# Nanobody design against a DUF1840 domain protein

The site on this target, a DUF1840 domain-containing protein from Burkholderiales, posed a mixed chemical problem. Nonpolar side chains lay among charged groups and exposed backbone, so a binder had to cover the former while keeping the latter paired or solvated.

Target sequence: MLYKFKSQADSDLFMNQGPAERILAIIGKPAGPQGIIEPGDMAQAIAKLEAAVAAEGQADPSTATAAEPAATAPGGAQPITLHQRAWPFIQLLKRSLEADKPIVWGV

Starting nanobody (VHH): QLQLVESGGGLVQAGGSLRLSCTASGSDYNMGWFRQGPGKEREFVAYIRWDNGKTYYADSVKGRFTISRDNAKNTLYLQMNSLKSEDTAVYYCAALDSRTNQISVWGKGTRVTVSS

Backbone model:
């Protein structure tokens, strides 16, 4: 399932179901096919996402990689961090908050 | 169960005005208007919080449309002024869970046609 987050403050943001539902859970929204994030909730959503990103950084992927004896995953790809997945969403939230525009999906 | 009934759609000349109504069978919902023009995706128009009445508008309608509600009648309104042909759409009322802002109910829609 592909989520499409829309706001007049920014371009549409497409995200696969897994990362999208993880981000929604972090900001306190249940997973669901249709919803809205209003500007009044965006500051808290940003704070929750930034805190979650900071917590992942404390678990330092480079430290885990350096300490890890395992071969790279098939194909050599590194796991995509929460920071990498969340950064576009945080930017969408920040721009939408500044513009006083909601973010909607599934509409 | 919550039900939403829109009314007030119709044919209007460009530059004209129209007021849409949406009557809810319950209370304590944030509410909004969305619209779907011919061949387009449904898009956000306007939204109002149940608790403090804060409103938000799409840029395309800001200054021309006014969302309001009458809590005593559980009725949501959309006053549409200075209508343009690009406002032609089916307009949908939506009720959102006030805690999560998940859209829980859509109305059936009311058609607005703006002729030039």
């Amino acid at each position: 399932m592909l989520y499409k987050f829309k706001s007049q403050a920014d371009s549409d943001l497409f995200m696969n179901q897994g990362p999208a539902e993880r981000i929604l859970a972090i900001i306190g929204k249940p997973a669901g096919p249709q919803g809205i994030i209003e500007p009044g909730d965006m500051a808290q959503a940003i704070a929750k996402l930034e805190a979650a990103v900071a917590a992942e950084g404390q678990a330092d992927p480079s430290t885990a990689t350096a300490a890890e004896p395992a071969a790279t995953a098939p194909g050599g790809a590194q796991p995509i961090t929460l920071h990498q997945r969340a950064w576009p969403f945080i930017q969408l939230l920040k721009r939408s908050l500044e513009a006083d525009k909601p973010i909607v999906w599934g509409v | 169960q919550l039900q939403l009934v829109e009314s007030g759609g119709g044919l209007v000349q460009a530059g004209g005005s129209l007021r849409l109504s949406c009557t809810a069978s319950g209370s304590d919902y944030n509410m909004g208007w969305f619209r779907q023009g011919p061949g387009k995706e449904r898009e956000f128009v306007a939204y109002i919080r149940w608790d403090n009445g804060k409103t938000y508008y799409a840029d395309s309608v800001k200054g021309r449309f006014t969302i309001s509600r009458d809590n005593a009648k559980n009725t949501l309104y959309l006053q549409m002024n200075s209508l343009k042909s690009e406002d032609t759409a089916v307009y949908y009322c939506a009720a959102l869970d006030s805690r999560t802002n998940q859209i829980s109910v859509w109305g059936k829609g009311t058609r607005v046609t703006v002729s030039s």

Numbering is sequential along each chain and follows no antibody scheme. All structures and outcomes were computed, and no binding was measured.

The nanobody's CDR3 loop initially paired backbone to backbone with target Gln34 and Ile36. Its Glu41, Arg49 and Asp59 added salt bridges. Each mutant was compared with the parent sequence, meaning the best design up to that point.

## CDR3 along target Pro30 and Ile36

With Q102L, recognition of the target was predicted to improve. Binder Gln102 had rested on target Pro30 and hydrogen-bonded to the backbone of Ala31. Leucine gave up that bond but touched target Pro30, Gly32 and Trp105, suggesting that nonpolar contact was worth more here. Q102L was carried forward.

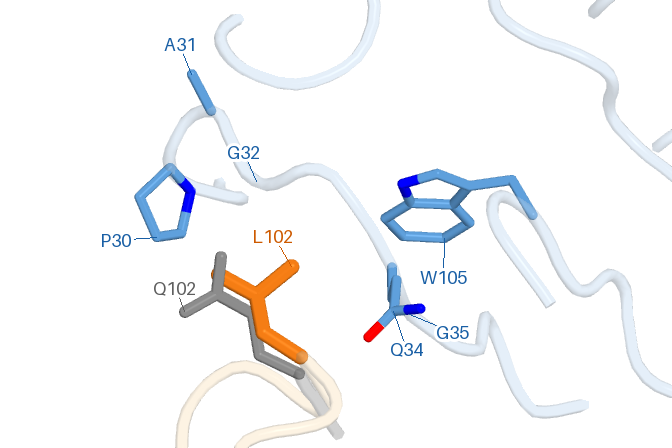
Q102L near target Pro30, Ala31, Gly32 and Trp105, with the old side chain gray, the new one orange and target residues blue. Each close-up shows one of several predicted models, with close polar atoms joined by dashes; the text follows the consensus of the predictions, so the two can differ.

Modelling of N101G placed it below the parent sequence. Glycine preserved the backbone hydrogen bond to target Ile36, but binder Leu102 lost contact with target Trp105. A more flexible loop may have held its neighbors less firmly.

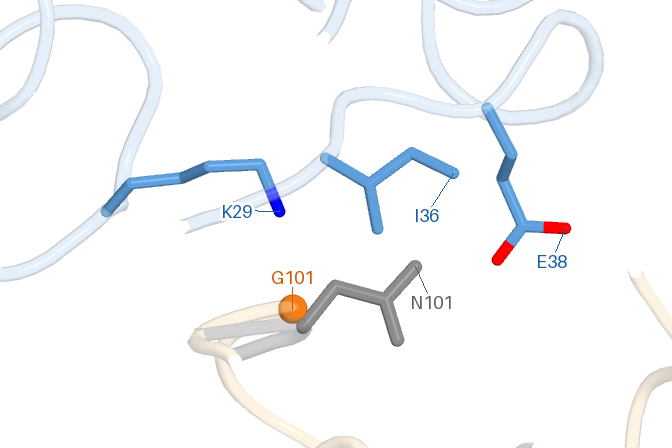
N101G with target Lys29, Ile36 and Glu38.

T100Y+N101T was computed to be a strongly affinity-reducing change. Binder Thr100 had bonded to the backbone of target Lys29 and leaned on Pro30, while binder Asn101 paired with target Ile36. The mutant could not be placed reliably, so neither its contacts nor each mutation's share of the loss could be established.

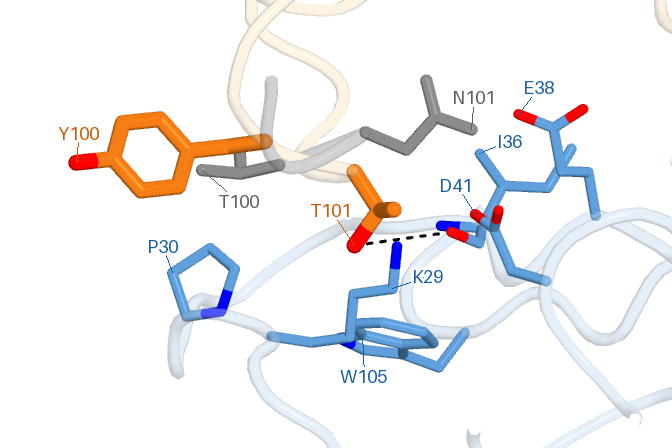
T100Y+N101T with target Lys29, Pro30, Ile36 and Glu38.

The L102Y mutant was expected to bind more weakly than the parent sequence. Tyrosine kept target Pro30 and Gly32 and reached Pro33 and Gln34, but missed Trp105. The flat ring apparently fitted less well than leucine, despite its wider reach.

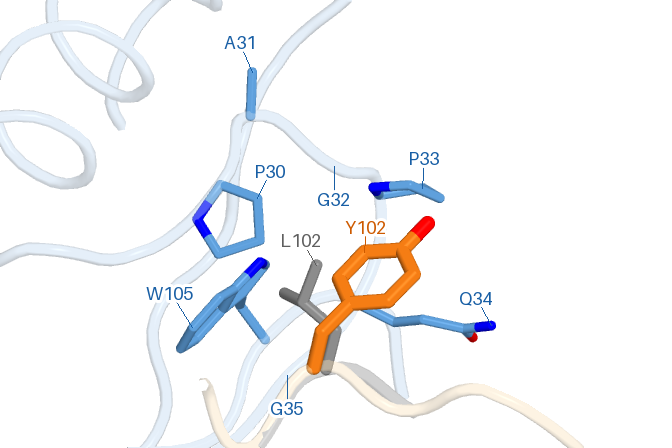
L102Y with target Pro30, Gly32, Pro33, Gln34 and Trp105.

Introducing L102T lowered predicted binding. Threonine retained target Pro30 but lost Gly32 and Trp105, probably because it is shorter and more polar. Leucine stayed.

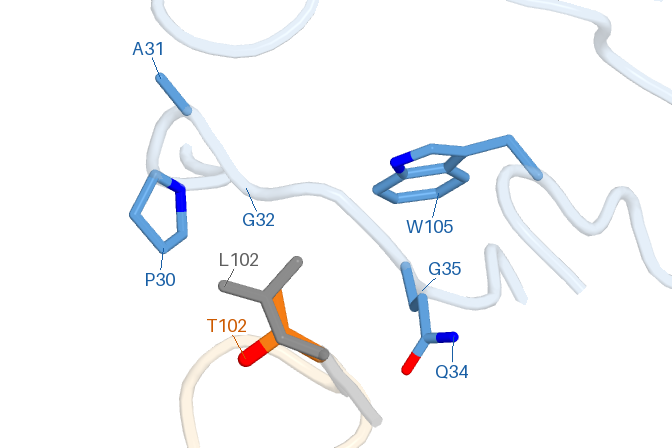
L102T with target Pro30, Gly32 and Trp105.

## Framework and loop around target Glu38

Computed affinity following Y47F turned out higher. Binder Tyr47 had lain against target Ile36 and Glu38 and hydrogen-bonded to the latter. Phenylalanine kept the packing without the bond. Meanwhile, binder Asn101 gained a hydrogen bond to target Glu38, and binder Phe34 reached target Ile36. The hydroxyl may have been dispensable because the carboxylate found another donor. Y47F joined the parent sequence.

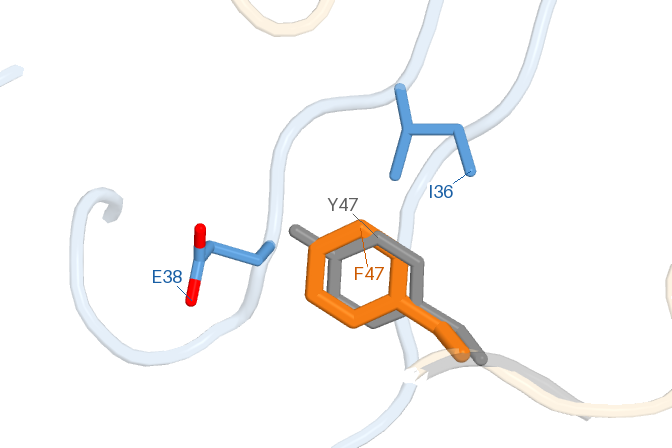
Y47F with target Ile36 and Glu38.

When N101G was made on this new parent, predicted recognition deteriorated sharply. The backbone bond to target Ile36 survived, but asparagine's packing on Ile36 and its bond to target Glu38 were gone. Binder Phe34 shifted from target Ile36 to Val104, and binder Leu102 again left target Trp105. The penalty was plausibly larger now because asparagine had become a partner for the carboxylate.

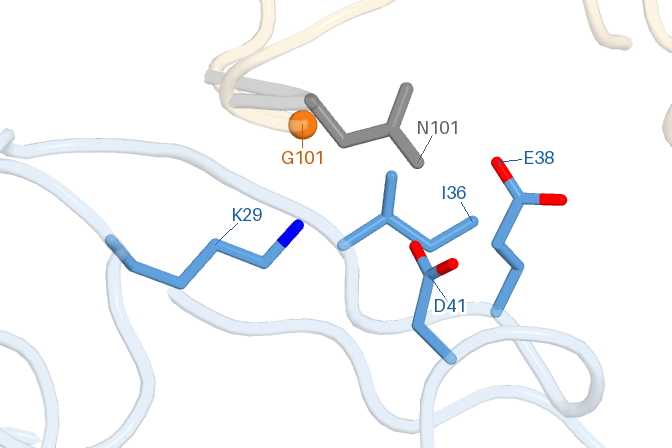
N101G with target Lys29, Ile36, Glu38 and Asp41.

Modelling of N101I put it far below the parent sequence, and no dependable binding mode emerged. An isoleucine side chain cannot replace asparagine's hydrogen bond to target Glu38, and its branching may also have strained the loop.

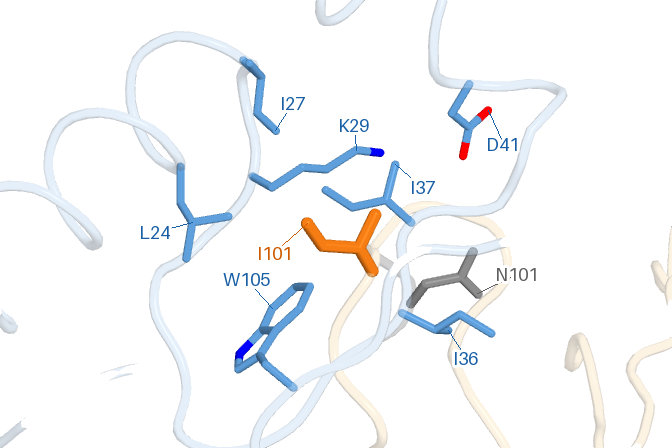
N101I with target Lys29, Ile36, Ile37 and Trp105.

## Both sides of CDR3

L102H was an affinity-reducing change in the prediction. Histidine contacted target Pro30 and Trp105 and added a hydrogen bond to the Pro30 backbone, but lost Gly32. Binder Phe44 also left target Val104. As with the original glutamine, a polar bond seemed a poor exchange for leucine's fit.

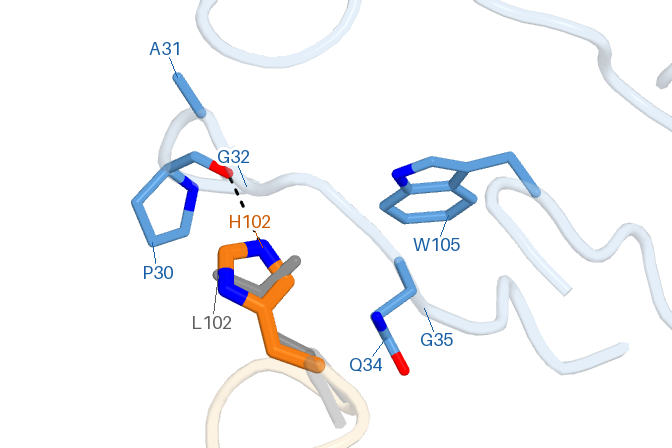
L102H with target Pro30, Gly32 and Trp105.

The L96W+N101G mutant was expected to bind more strongly than the parent sequence. Binder Leu96 had only packed against target Ile36, whereas tryptophan also donated a hydrogen bond to target Glu38. Binder Gly101 kept just the backbone pairing with Ile36. Nearby, binder Asn30 gained a bond to Glu38, binder Arg49 stopped packing against it, and binder Phe34 moved from target Ile36 to Val104.

N101G alone had been strongly unfavorable on the same parent, so the rescue pointed to tryptophan, which probably replaced asparagine as a donor. Glycine may have made room for the ring, although L96W was never tested alone. Both mutations were carried forward.

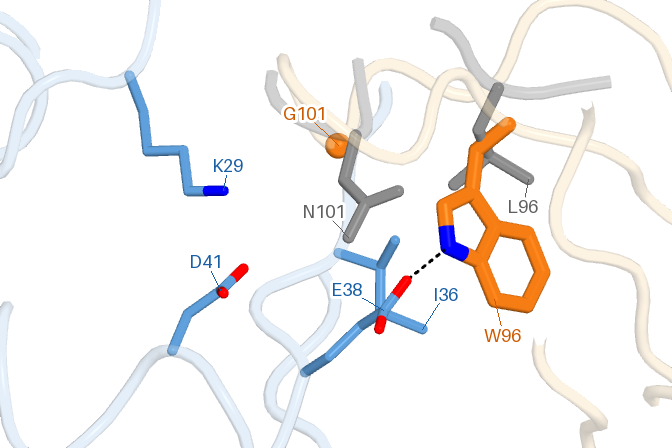
L96W+N101G with target Lys29, Ile36, Glu38 and Asp41.

Introducing W96E greatly lowered predicted binding and left no trustworthy model of the complex. Glutamate removed the ring that had covered target Ile36 and bonded to Glu38, and presumably brought two negative charges together.

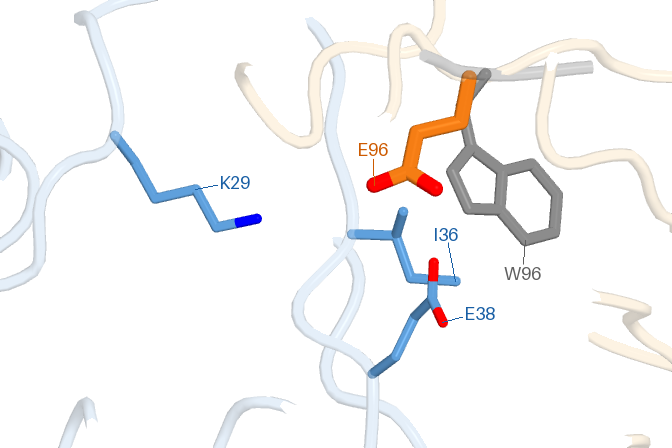
W96E with target Lys29, Ile36 and Glu38.

Modelled affinity following N30K+T100I turned out much lower. Binder Asn30 had hydrogen-bonded to target Glu38, but lysine scarcely reached it, despite the complementary charge. Binder Ile100 rested on target Pro30 as threonine had. The backbone bond to target Lys29 passed from binder Arg99 to Ser98, and a new salt bridge from binder Lys54 to target Asp100 did not compensate. The loss could not be assigned to either mutation alone.

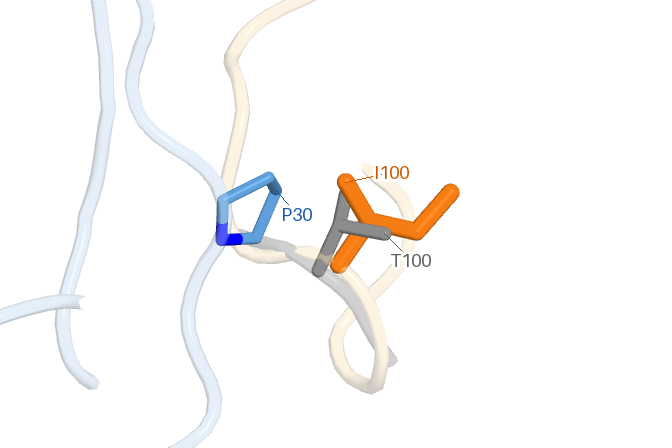
T100I with target Pro30.

With W96L+L102I, recognition was predicted to deteriorate severely. Binder Trp96 had engaged target Ile36 and Glu38, and binder Leu102 had touched target Pro30, but the mutant's placement was too uncertain to interpret. It recreated the unfavorable binder combination of Leu96 and Gly101, so it said little about isoleucine itself.

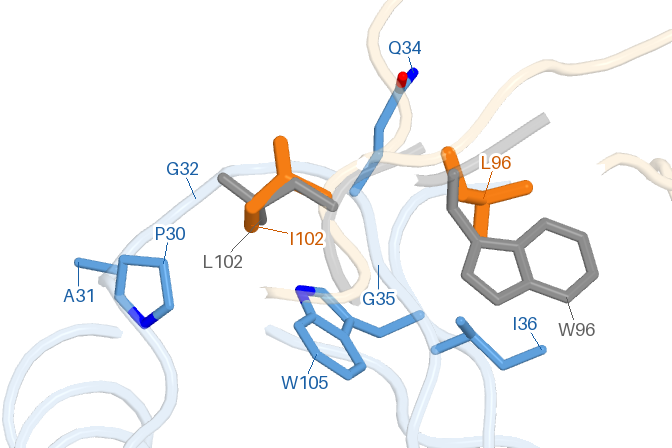
W96L+L102I with target Pro30, Gln34, Ile36 and Trp105.

## The target segment from Gln34 to Glu38

Modelling of L102D placed it far below the parent sequence. Aspartate lost leucine's contact with target Pro30 and only grazed Gln34. The backbone bonds from binder Arg99 to target Lys29 and from binder Ile103 to target Gln34 also disappeared. A charge beside this nonpolar patch probably disturbed the surrounding loop.

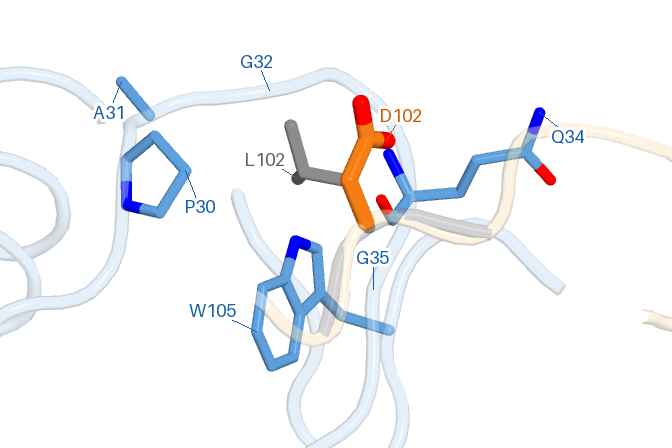
L102D with target Pro30, Gln34 and Trp105.

W96V was computed to be a strongly affinity-reducing change. Valine still touched target Ile36 but offered no hydrogen bond to Glu38. Among other shifts, binder Phe44 lost its backbone bond to target Gln8, and binder Arg42 left target Val107. A small nonpolar side chain appeared insufficient alongside binder Gly101.

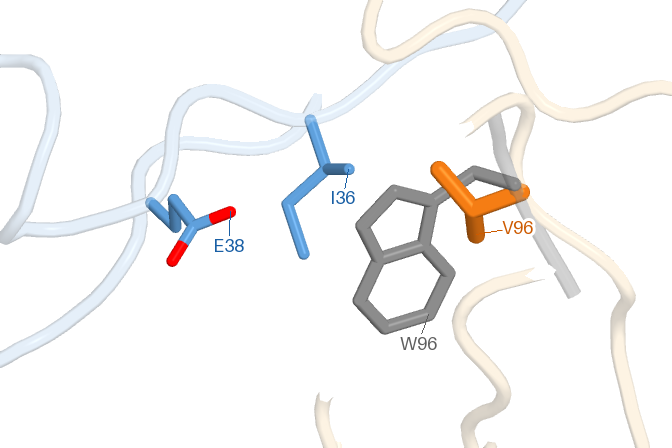
W96V with target Ile36 and Glu38.

The I103T mutant was expected to bind far more weakly than the parent sequence. Binder Ile103 had packed against target Gln34 and Gly35 and paired with the Gln34 backbone, whereas threonine hardly met Gln34. Backbone bonds from binder Arg42 and Arg99 to target Lys6 and Lys29, respectively, were lost too. Isoleucine's bulk may have held the loop in register.

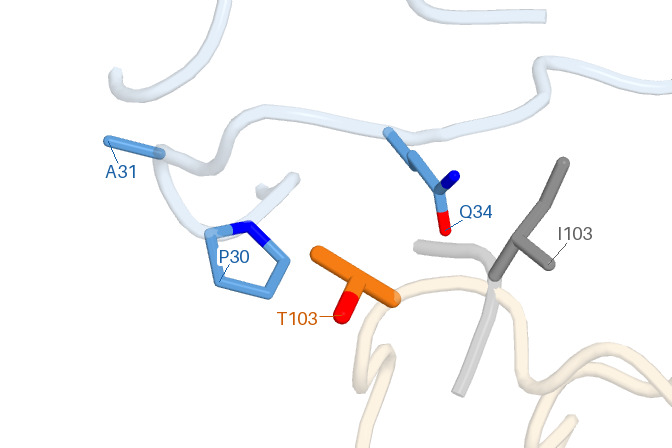
I103T, with the old binder laid onto the new pose, near target Pro30, Ala31 and Gln34.

Introducing W96Y lowered predicted binding by a wide margin. Like tryptophan, tyrosine covered target Ile36 and hydrogen-bonded to Glu38, and it also packed against Glu38, so its own contacts did not explain the result. As with valine, binder Phe44 and Arg42 lost their contacts with target Gln8 and Val107. Tryptophan's shape may therefore have influenced how the whole nanobody sat.

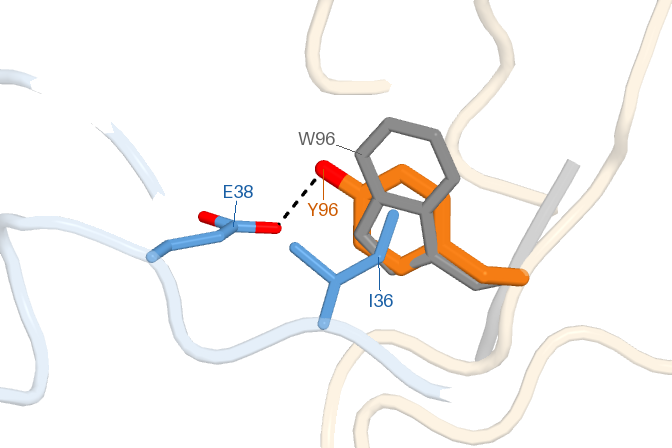
W96Y with target Ile36 and Glu38.

## The interface as a whole

The best design carried Y47F+L96W+N101G+Q102L and was predicted to bind far better than the starting nanobody.

Final sequence: QLQLVESGGGLVQAGGSLRLSCTASGSDYNMGWFRQGPGKEREFVAFIRWDNGKTYYADSVKGRFTISRDNAKNTLYLQMNSLKSEDTAVYYCAAWDSRTGLISVWGKGTRVTVSS

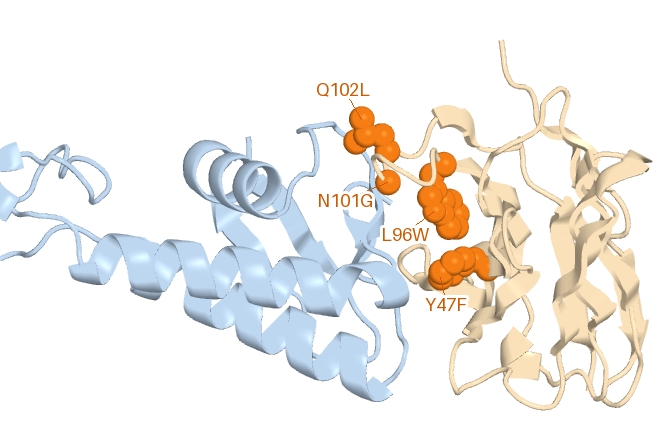
The final complex, with the target pale blue, the binder pale orange and side chains that differ from the start as orange spheres.

The predictions favored a CDR3 that paired with the backbone of target Gln34 and Ile36 through binder positions 103 and 101. Isoleucine was preferred to threonine at 103, and leucine at 102 best suited target Pro30. Around target Glu38, they favored binder Trp96, which combined a hydrogen bond with cover for Ile36, and phenylalanine over tyrosine at 47. Binder Asn30 and Arg49 supplied further polar partners. Glycine at 101 was favorable only together with Trp96, while asparagine was preferred with Leu96. Salt bridges from binder Glu41 to target Lys4 and Lys6, and from binder Asp59 to target Lys101, persisted but were never tested.

The predictions argued against acidic residues at binder 96 or 102, smaller side chains at 96 alongside Gly101, polar or aromatic residues at 102, and isoleucine at 101. Both double mutants that replaced binder Thr100 were also disfavored, although neither isolated its role.